The target is a DUF507 domain-containing protein from unclassified Nitrospirota.

Target sequence: MLSEDEIRSLSKEMRRVLSDVRGLEFLRPVEEIEEKISSVLSQNMQEEIKLNAECDKIMDQYAGQIERGDADPHKLFSMIKRKLAREKGVVL

Starting binder sequence: DDEDDEERELLLKLLKKELKKAFADLFEEVGPDEEDVLDEIADGFVKMVMRRAKSNDKDDLKRLIRMIKRQAKVLISILDDIKLPPDDDDQ

This is the structural model for those sequences.
Amino acid sequence: MLSEDEIRSLSKEMRRVLSDVRGLEFLRPVEEIEEKISSVLSQNMQEEIKLNAECDKIMDQYAGQIERGDADPHKLFSMIKRKLAREKGVVL
Amino acid sequence: DDEDDEERELLLKLLKKELKKAFADLFEEVGPDEEDVLDEIADGFVKMVMRRAKSNDKDDLKRLIRMIKRQAKVLISILDDIKLPPDDDDQ
Repeated sequence: MLSEDEIRSLSKEMRRVLSDVRGLEFLRPVEEIEEKISSVLSQNMQEEIKLNAECDKIMDQYAGQIERGDADPHKLFSMIKRKLAREKGVVL
Repeated sequence: DDEDDEERELLLKLLKKELKKAFADLFEEVGPDEEDVLDEIADGFVKMVMRRAKSNDKDDLKRLIRMIKRQAKVLISILDDIKLPPDDDDQ
């Protein structure tokens, strides 16, 4: 997951990439573009946080299998998370 | 090591193609000048992703893929906030 500092840094880099493209013009001030990018990245992180919480609830259904060693919790969590992300349209 | 490098190169080419697709909606038609702009955008974002990669292991490659997917979502969200100036103004 991206931290707040990573989101801020990435937003500036993405805006700078676009600013360096000859023939591309911003219709908004650069500060608004950067904030829009940051907002989208933050929303993506909030969606992932909610997805992780839902995955944790589903993992509770497999607690017995995990305790017996019948399931690898890291692999199972990853599989559940990918399935949920696909169903909900969440970018991981 | 050479197989990992080939996989990384192939993945970056695929991601460049996906970025160009995402940005194609900036234009009503994609001609040679618009294609050049799409190449510049995609190359810039690929370079940014390469700078943020810290190692060449498989986990770093998966992290790169995630970053590119996030970039595409961001770019789609700001399509209305950017445009290509008319070509005749540049000529």

All structures and binding outcomes here are computed estimates, and none has been measured.

Problem. The starting binder is the first baseline. Its K69, on helix 3, only grazes the target's V91. What does the substitution K69R do?

Solution. The variant is a better predicted binder and becomes the baseline. R69 brushes the target's V91 and L92, while elsewhere the binder's R51 gains a salt bridge to target E13 and a few other contacts shift. Arginine's longer reach may help, but such light contact does not clearly explain the gain.

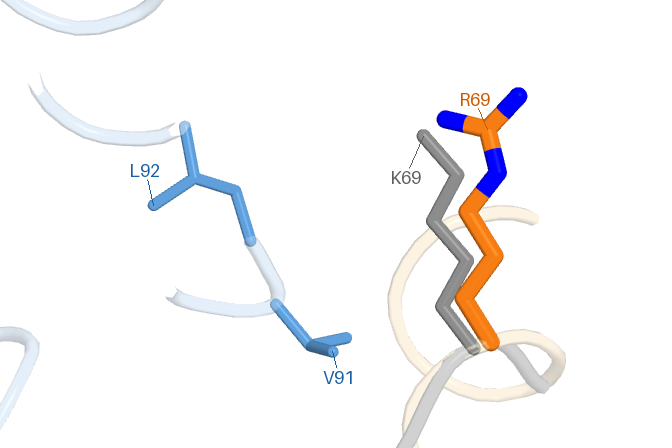
K69R beside target V91 and L92, with the old side chain in gray, the new one in orange and target residues in blue. Throughout, dashed lines are the polar contacts of just the one model drawn; some don't hold up in repeat predictions, and the text doesn't count them.

Problem. On binder helix 2, F45 rests against the target's M14, V17 and L18, and M48 against E13, M14 and V17. How do F45V and M48Y fare together?

Solution. The pair is predicted to destabilize the complex greatly and is dropped. Y48 keeps methionine's partners and adds target L10, but V45 reaches only M14, and the binder's R52 loses its salt bridge to E13. Shrinking the phenylalanine plausibly leaves a hydrophobic patch uncovered, though crowding by tyrosine could also contribute.

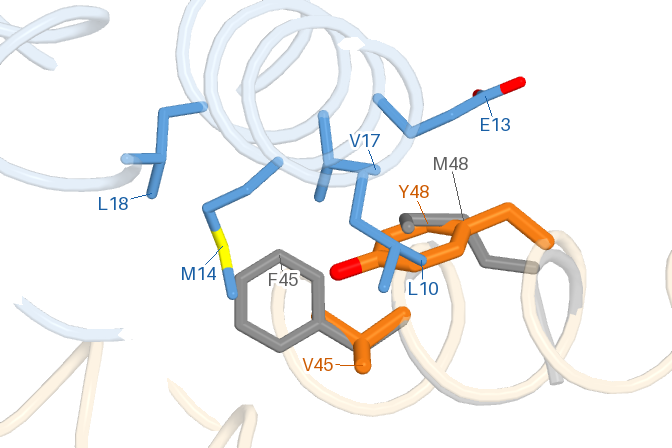
F45V and M48Y with target L10, E13, M14, V17 and L18.

Problem. L84, in the binder's C-terminal loop, leans on the target's L24. What comes of L84Y?

Solution. The calculation has no real preference, so leucine stays. Y84 touches target G23 as well as L24, but the binder's P85 loses its packing against G23. The ring may simply trade one peripheral contact for another.

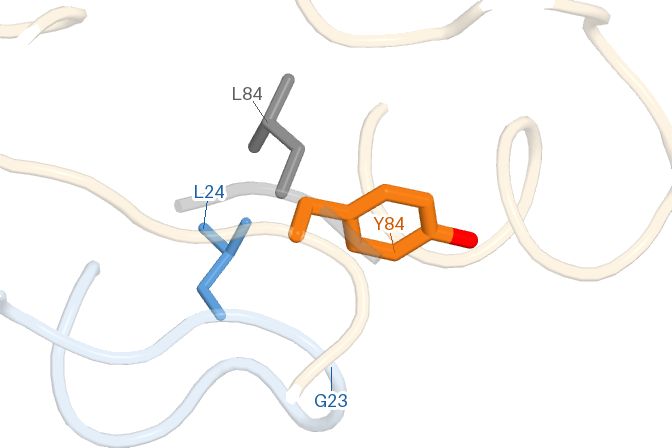
L84Y next to target G23 and L24.

Problem. The binder's M48 contacts target E13, M14 and V17, while V74, on helix 3, sits among target M14, I37, V40 and L41. What happens with M48R and V74Y?

Solution. This variant is far inferior by the score and is discarded. No reliable bound arrangement emerges, so its contacts cannot be read. Tyrosine may be too large for the hydrophobic hollow that valine fills, and arginine may be repelled by the target's nearby R16, but their effects cannot be separated.

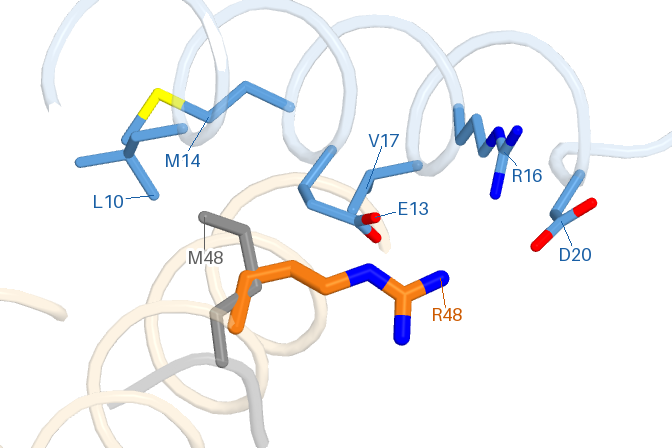
M48R with target L10, E13, M14, R16, V17 and D20.

Problem. The binder's R69 skims target V91 and L92. Its K73 lies against V40 and V91 and forms a salt bridge with target E47. How does R69I with K73W compare?

Solution. It underperforms in silico, and the baseline stands. I69 packs against the target's V91, and W73 against N44 and V91, giving up V40 and the salt bridge. Removing both positive charges near the target's C terminus may be costly, or tryptophan may fit awkwardly.

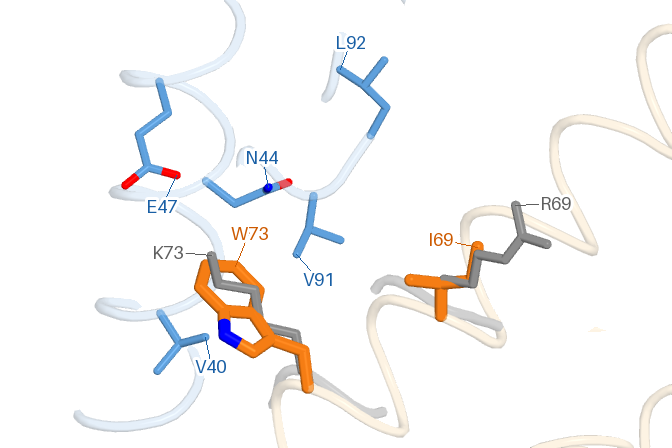
R69I and K73W near target V40, N44, E47, V91 and L92.

Problem. On binder helix 3, R70 touches the target's L2, L41 and M45 and hydrogen-bonds to N44. D81 makes a backbone hydrogen bond with target L27, contacts I33, and forms salt bridges with R28 and K36. What is the effect of R70L plus D81Y?

Solution. The calculation favors the pair, and both substitutions enter the baseline. L70 nestles against target L41, N44 and V91, and the binder's K73 now hydrogen-bonds to N44. Y81 keeps the backbone bond and lies along R28, I33 and K36 without the salt bridges. Leucine probably suits its largely nonpolar surroundings better than a charged group does, although this variant alone cannot assign the credit.

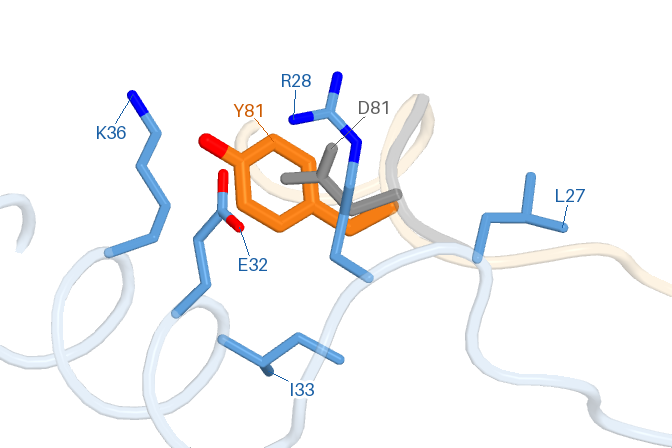
D81Y among target L27, R28, E32, I33 and K36.

Problem. The binder's Y81 now lies on target R28, I33 and K36, with its backbone bonded to L27. What does Y81Q do?

Solution. Predicted binding is essentially unchanged, and tyrosine is kept. Q81 preserves the same contacts, so the ring seems dispensable. That points toward R70L as the main source of the preceding gain.

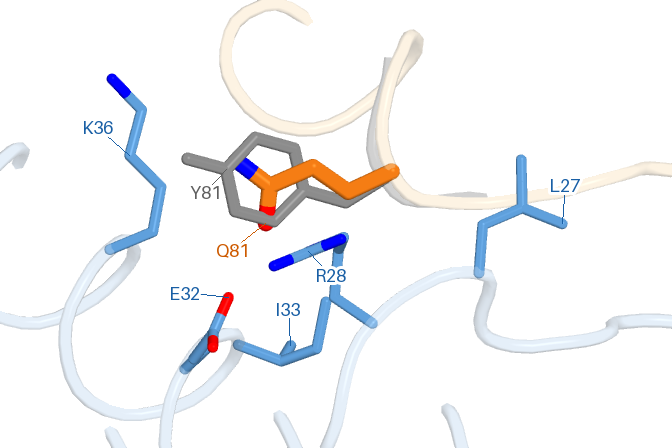
Y81Q with target L27, R28, E32, I33 and K36.

Problem. D87, in the binder's acidic tail, has no lasting contact with the target. Does D87V matter?

Solution. The variant ties with the baseline by the score and is not adopted. V87 finds no steady partner either, and a hydrophobic side chain presumably offers little without a surface to cover.

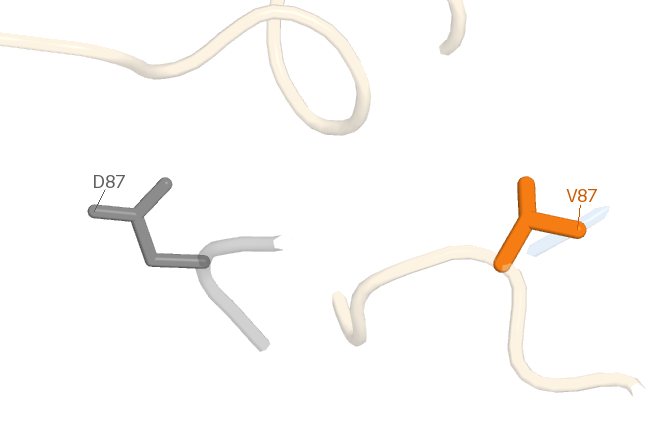
D87V, with the old binder laid onto the new pose and no target residue close enough to draw.

Problem. The binder's K73 contacts target V40 and V91 and hydrogen-bonds to N44 and the backbone of G89. Further along helix 3, I78 touches target K36. How do K73F and I78L fare?

Solution. They neither stabilize nor destabilize the predicted complex appreciably, so the baseline holds. F73 packs against the target's V40, N44 and V91 without the hydrogen bonds, and L78 reaches I37 as well as K36. Added nonpolar contact may offset the lost bonds. Here, at least, position 73 can take a ring and do without its charge.

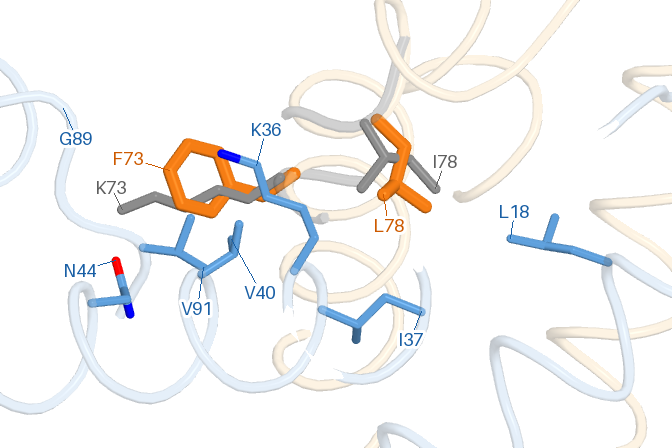
K73F and I78L with target L18, K36, I37, V40, N44, G89 and V91.

Problem. P85, in the binder's C-terminal loop, is only just in contact with the target's G23. What follows from P85N?

Solution. The two perform alike in silico, and proline remains. Unlike proline, asparagine has a backbone NH, and N85 forms a backbone hydrogen bond with target G23. Meanwhile the binder's V37 loses contact with target L24. A bond at this edge may be worth little, or greater loop flexibility may cancel it.

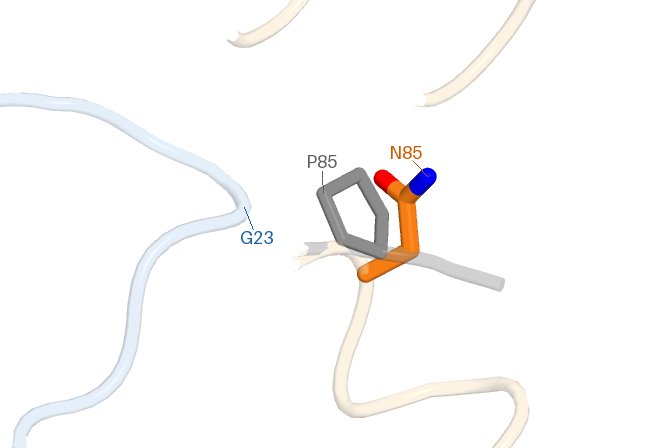
P85N beside target G23.

Problem. The binder's R69 rests on target V91, and L70 on L41, N44 and V91. What do R69K and L70A do together?

Solution. The result is a much poorer predicted binder and is set aside. K69 still packs against the target's V91, but A70 hardly reaches leucine's partners, and the binder's K73 loses its hydrogen bond to N44. A gap left by alanine is the likeliest cause, though R69K also undoes an earlier gain and may share the cost.

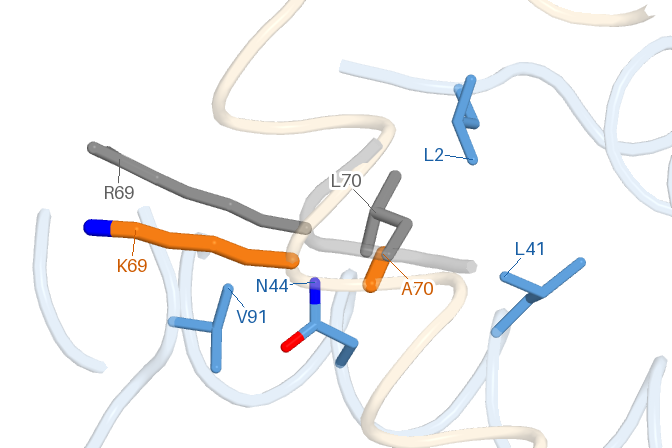
R69K and L70A near target L2, L41, N44 and V91.

Problem. Q71, on binder helix 3, lies against the target's M14. How does Q71M compare?

Solution. It is neither favored nor disfavored by the calculation, and glutamine stays. M71 touches the same target residue and gains no other. With similarly sized side chains doing equally well, polarity appears to matter little here.

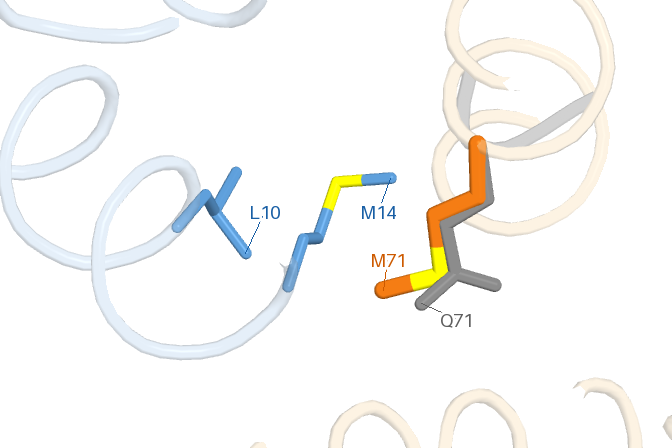
Q71M with target L10 and M14.

Problem. The binder's S77, also on helix 3, touches target V40, with K36 close by. What is the result of S77D?

Solution. The variant is level with the baseline by the score and is not carried forward. D77 keeps the contact with the target's V40 but forms no salt bridge with K36. A nearby opposite charge does not guarantee a pairing.

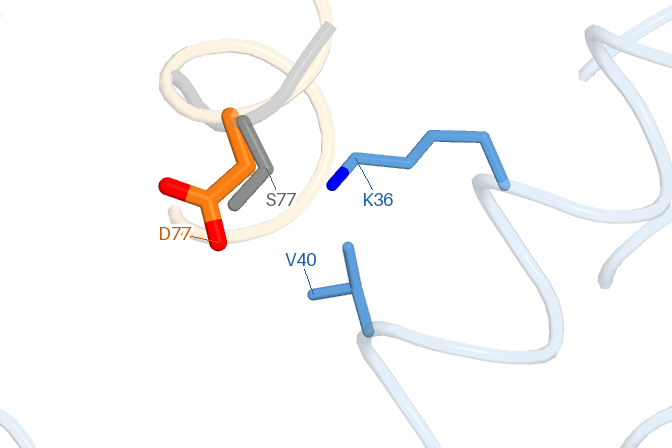
S77D near target K36 and V40.

Problem. I41, on binder helix 2, covers the target's L18, V21 and L24. The binder's Y81 lies along target R28, I33 and K36. What happens with I41P and Y81F?

Solution. Together they are predicted to destabilize the complex, and neither is kept. F81 retains all of tyrosine's contacts, whereas P41 holds only target V21, and the binder's V37 slips off G23 and L24. Since position 81 has already tolerated glutamine, proline is the likelier cause: it covers less surface and interrupts a helix's backbone hydrogen bonding.

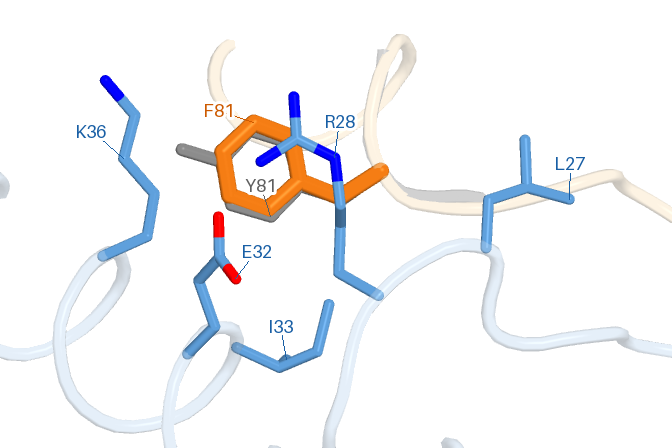
Y81F with target L27, R28, E32, I33 and K36.

Problem. In the current baseline, the binder's M48 contacts target E13 and M14. What does M48L do?

Solution. Leucine makes a comparable predicted binder, so methionine stays. L48 keeps both partners and adds the target's V17. One medium-sized hydrophobic side chain apparently serves as well as another.

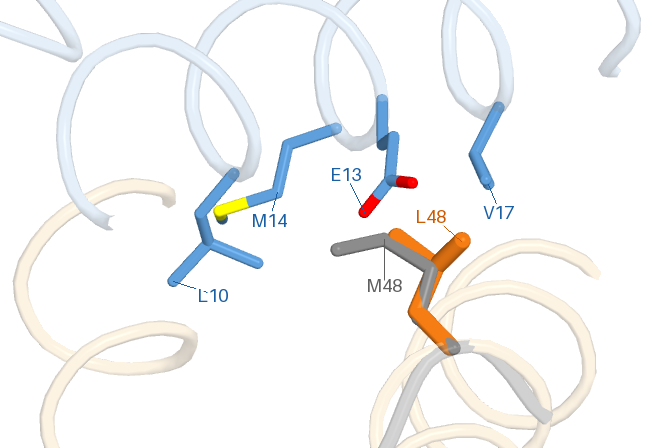
M48L among target L10, E13, M14 and V17.

Problem. The binder's Q71 touches target M14, and its Y81 meets L27, R28, I33 and K36. How does Q71M combined with Y81D fare?

Solution. The calculation finds little difference, and the baseline is retained. M71 stays on the target's M14, while D81 recovers the salt bridges to R28 and K36 and keeps the backbone bond to L27. As Q71M alone is neutral, aspartate seems about as good as tyrosine, which strengthens the case for R70L behind the earlier gain.

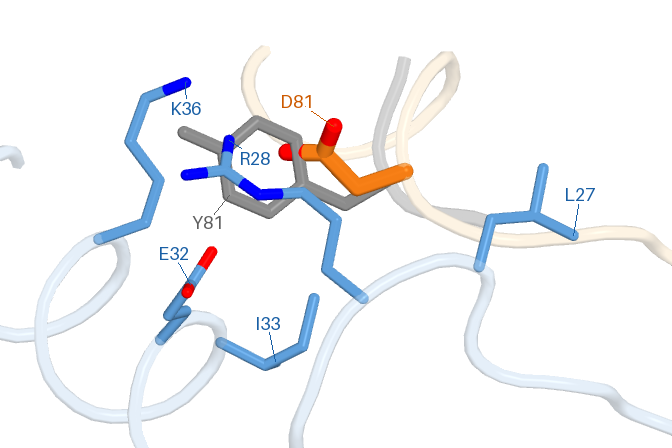
Y81D beside target L27, R28, E32, I33 and K36.

Problem. The binder's M48 sits against target M14 and the acidic E13. What is the effect of M48E?

Solution. In silico it performs much like the baseline, which is kept. E48 gives up the target's M14, touches V17 and forms a salt bridge with R16, but sits close to the like charge of E13. Attraction and repulsion may roughly cancel. This tolerance also suggests that F45V and V74Y drove the large losses in their pairs, although tyrosine and arginine at 48 are never tested alone.

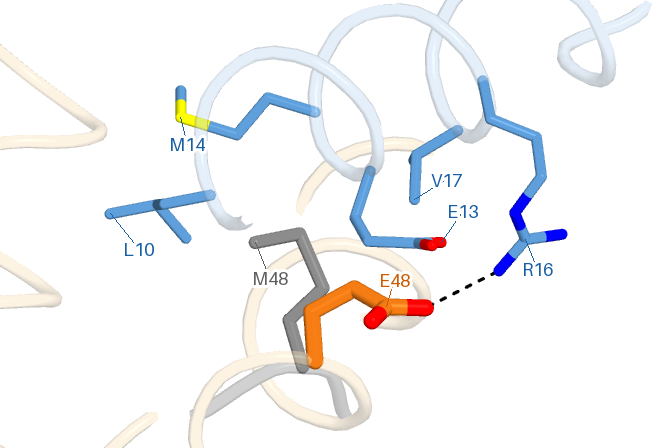
M48E with target L10, E13, M14, R16 and V17.

Problem. The binder's S55, in the loop after helix 2, and K58, on helix 3, make no persistent target contact. What do S55E and K58D change?

Solution. Predicted stability of the complex is about the same, and neither is adopted. E55 and D58 also stay clear of the target, which probably explains why the added negative charge has so little effect.

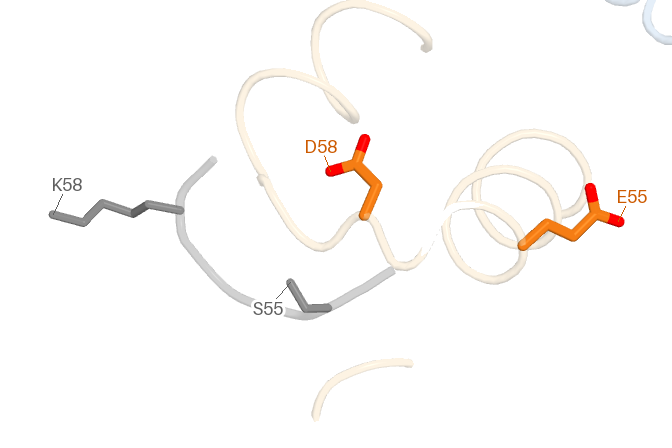
S55E and K58D, with the old binder laid onto the new pose and no target residue near enough to show.

The best design overall carries K69R, R70L and D81Y. It is far superior to the start by the score, and its interface is predicted with confidence.

Final binder sequence: DDEDDEERELLLKLLKKELKKAFADLFEEVGPDEEDVLDEIADGFVKMVMRRAKSNDKDDLKRLIRMIRLQAKVLISILDYIKLPPDDDDQ

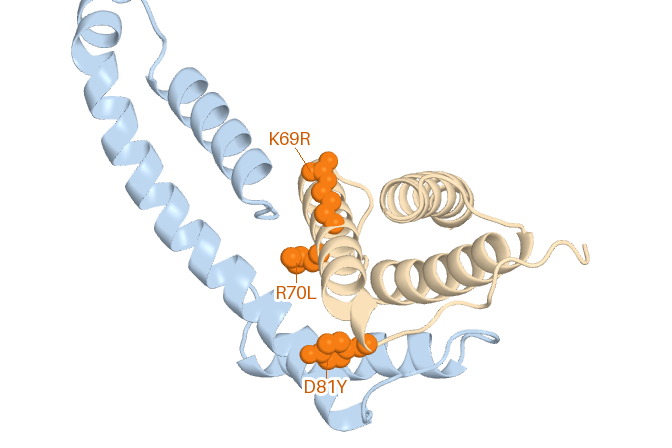
The whole final complex, with the target in pale blue, the binder in pale orange and the side chains that differ from the start as orange spheres.

The predictions favor a binder whose helices 2 and 3 cover the target's hydrophobic surface with well-fitted nonpolar side chains. On the binder, that means isoleucine at 41 against target L18, V21 and L24, a large ring at 45 over M14, V17 and L18, compact valine at 74 among M14, I37, V40 and L41, and leucine at 70 against L41, N44 and V91. These preferences are inferred mostly from paired substitutions. Arginine is favored over lysine at 69, near the target's C terminus.

Around this core, the modelled binder pairs R51 and R52 with target E13, and uses the backbone at 81 and 83 to hydrogen-bond to target L27 and E25. Side chains at binder positions 48, 71, 77 and 81 accept varied chemistry, and the changes tried in the loops and tail bring no predicted gain. The calculations caution against shrinking 45 or 70, enlarging 74, putting proline at 41, or combining isoleucine at 69 with tryptophan at 73.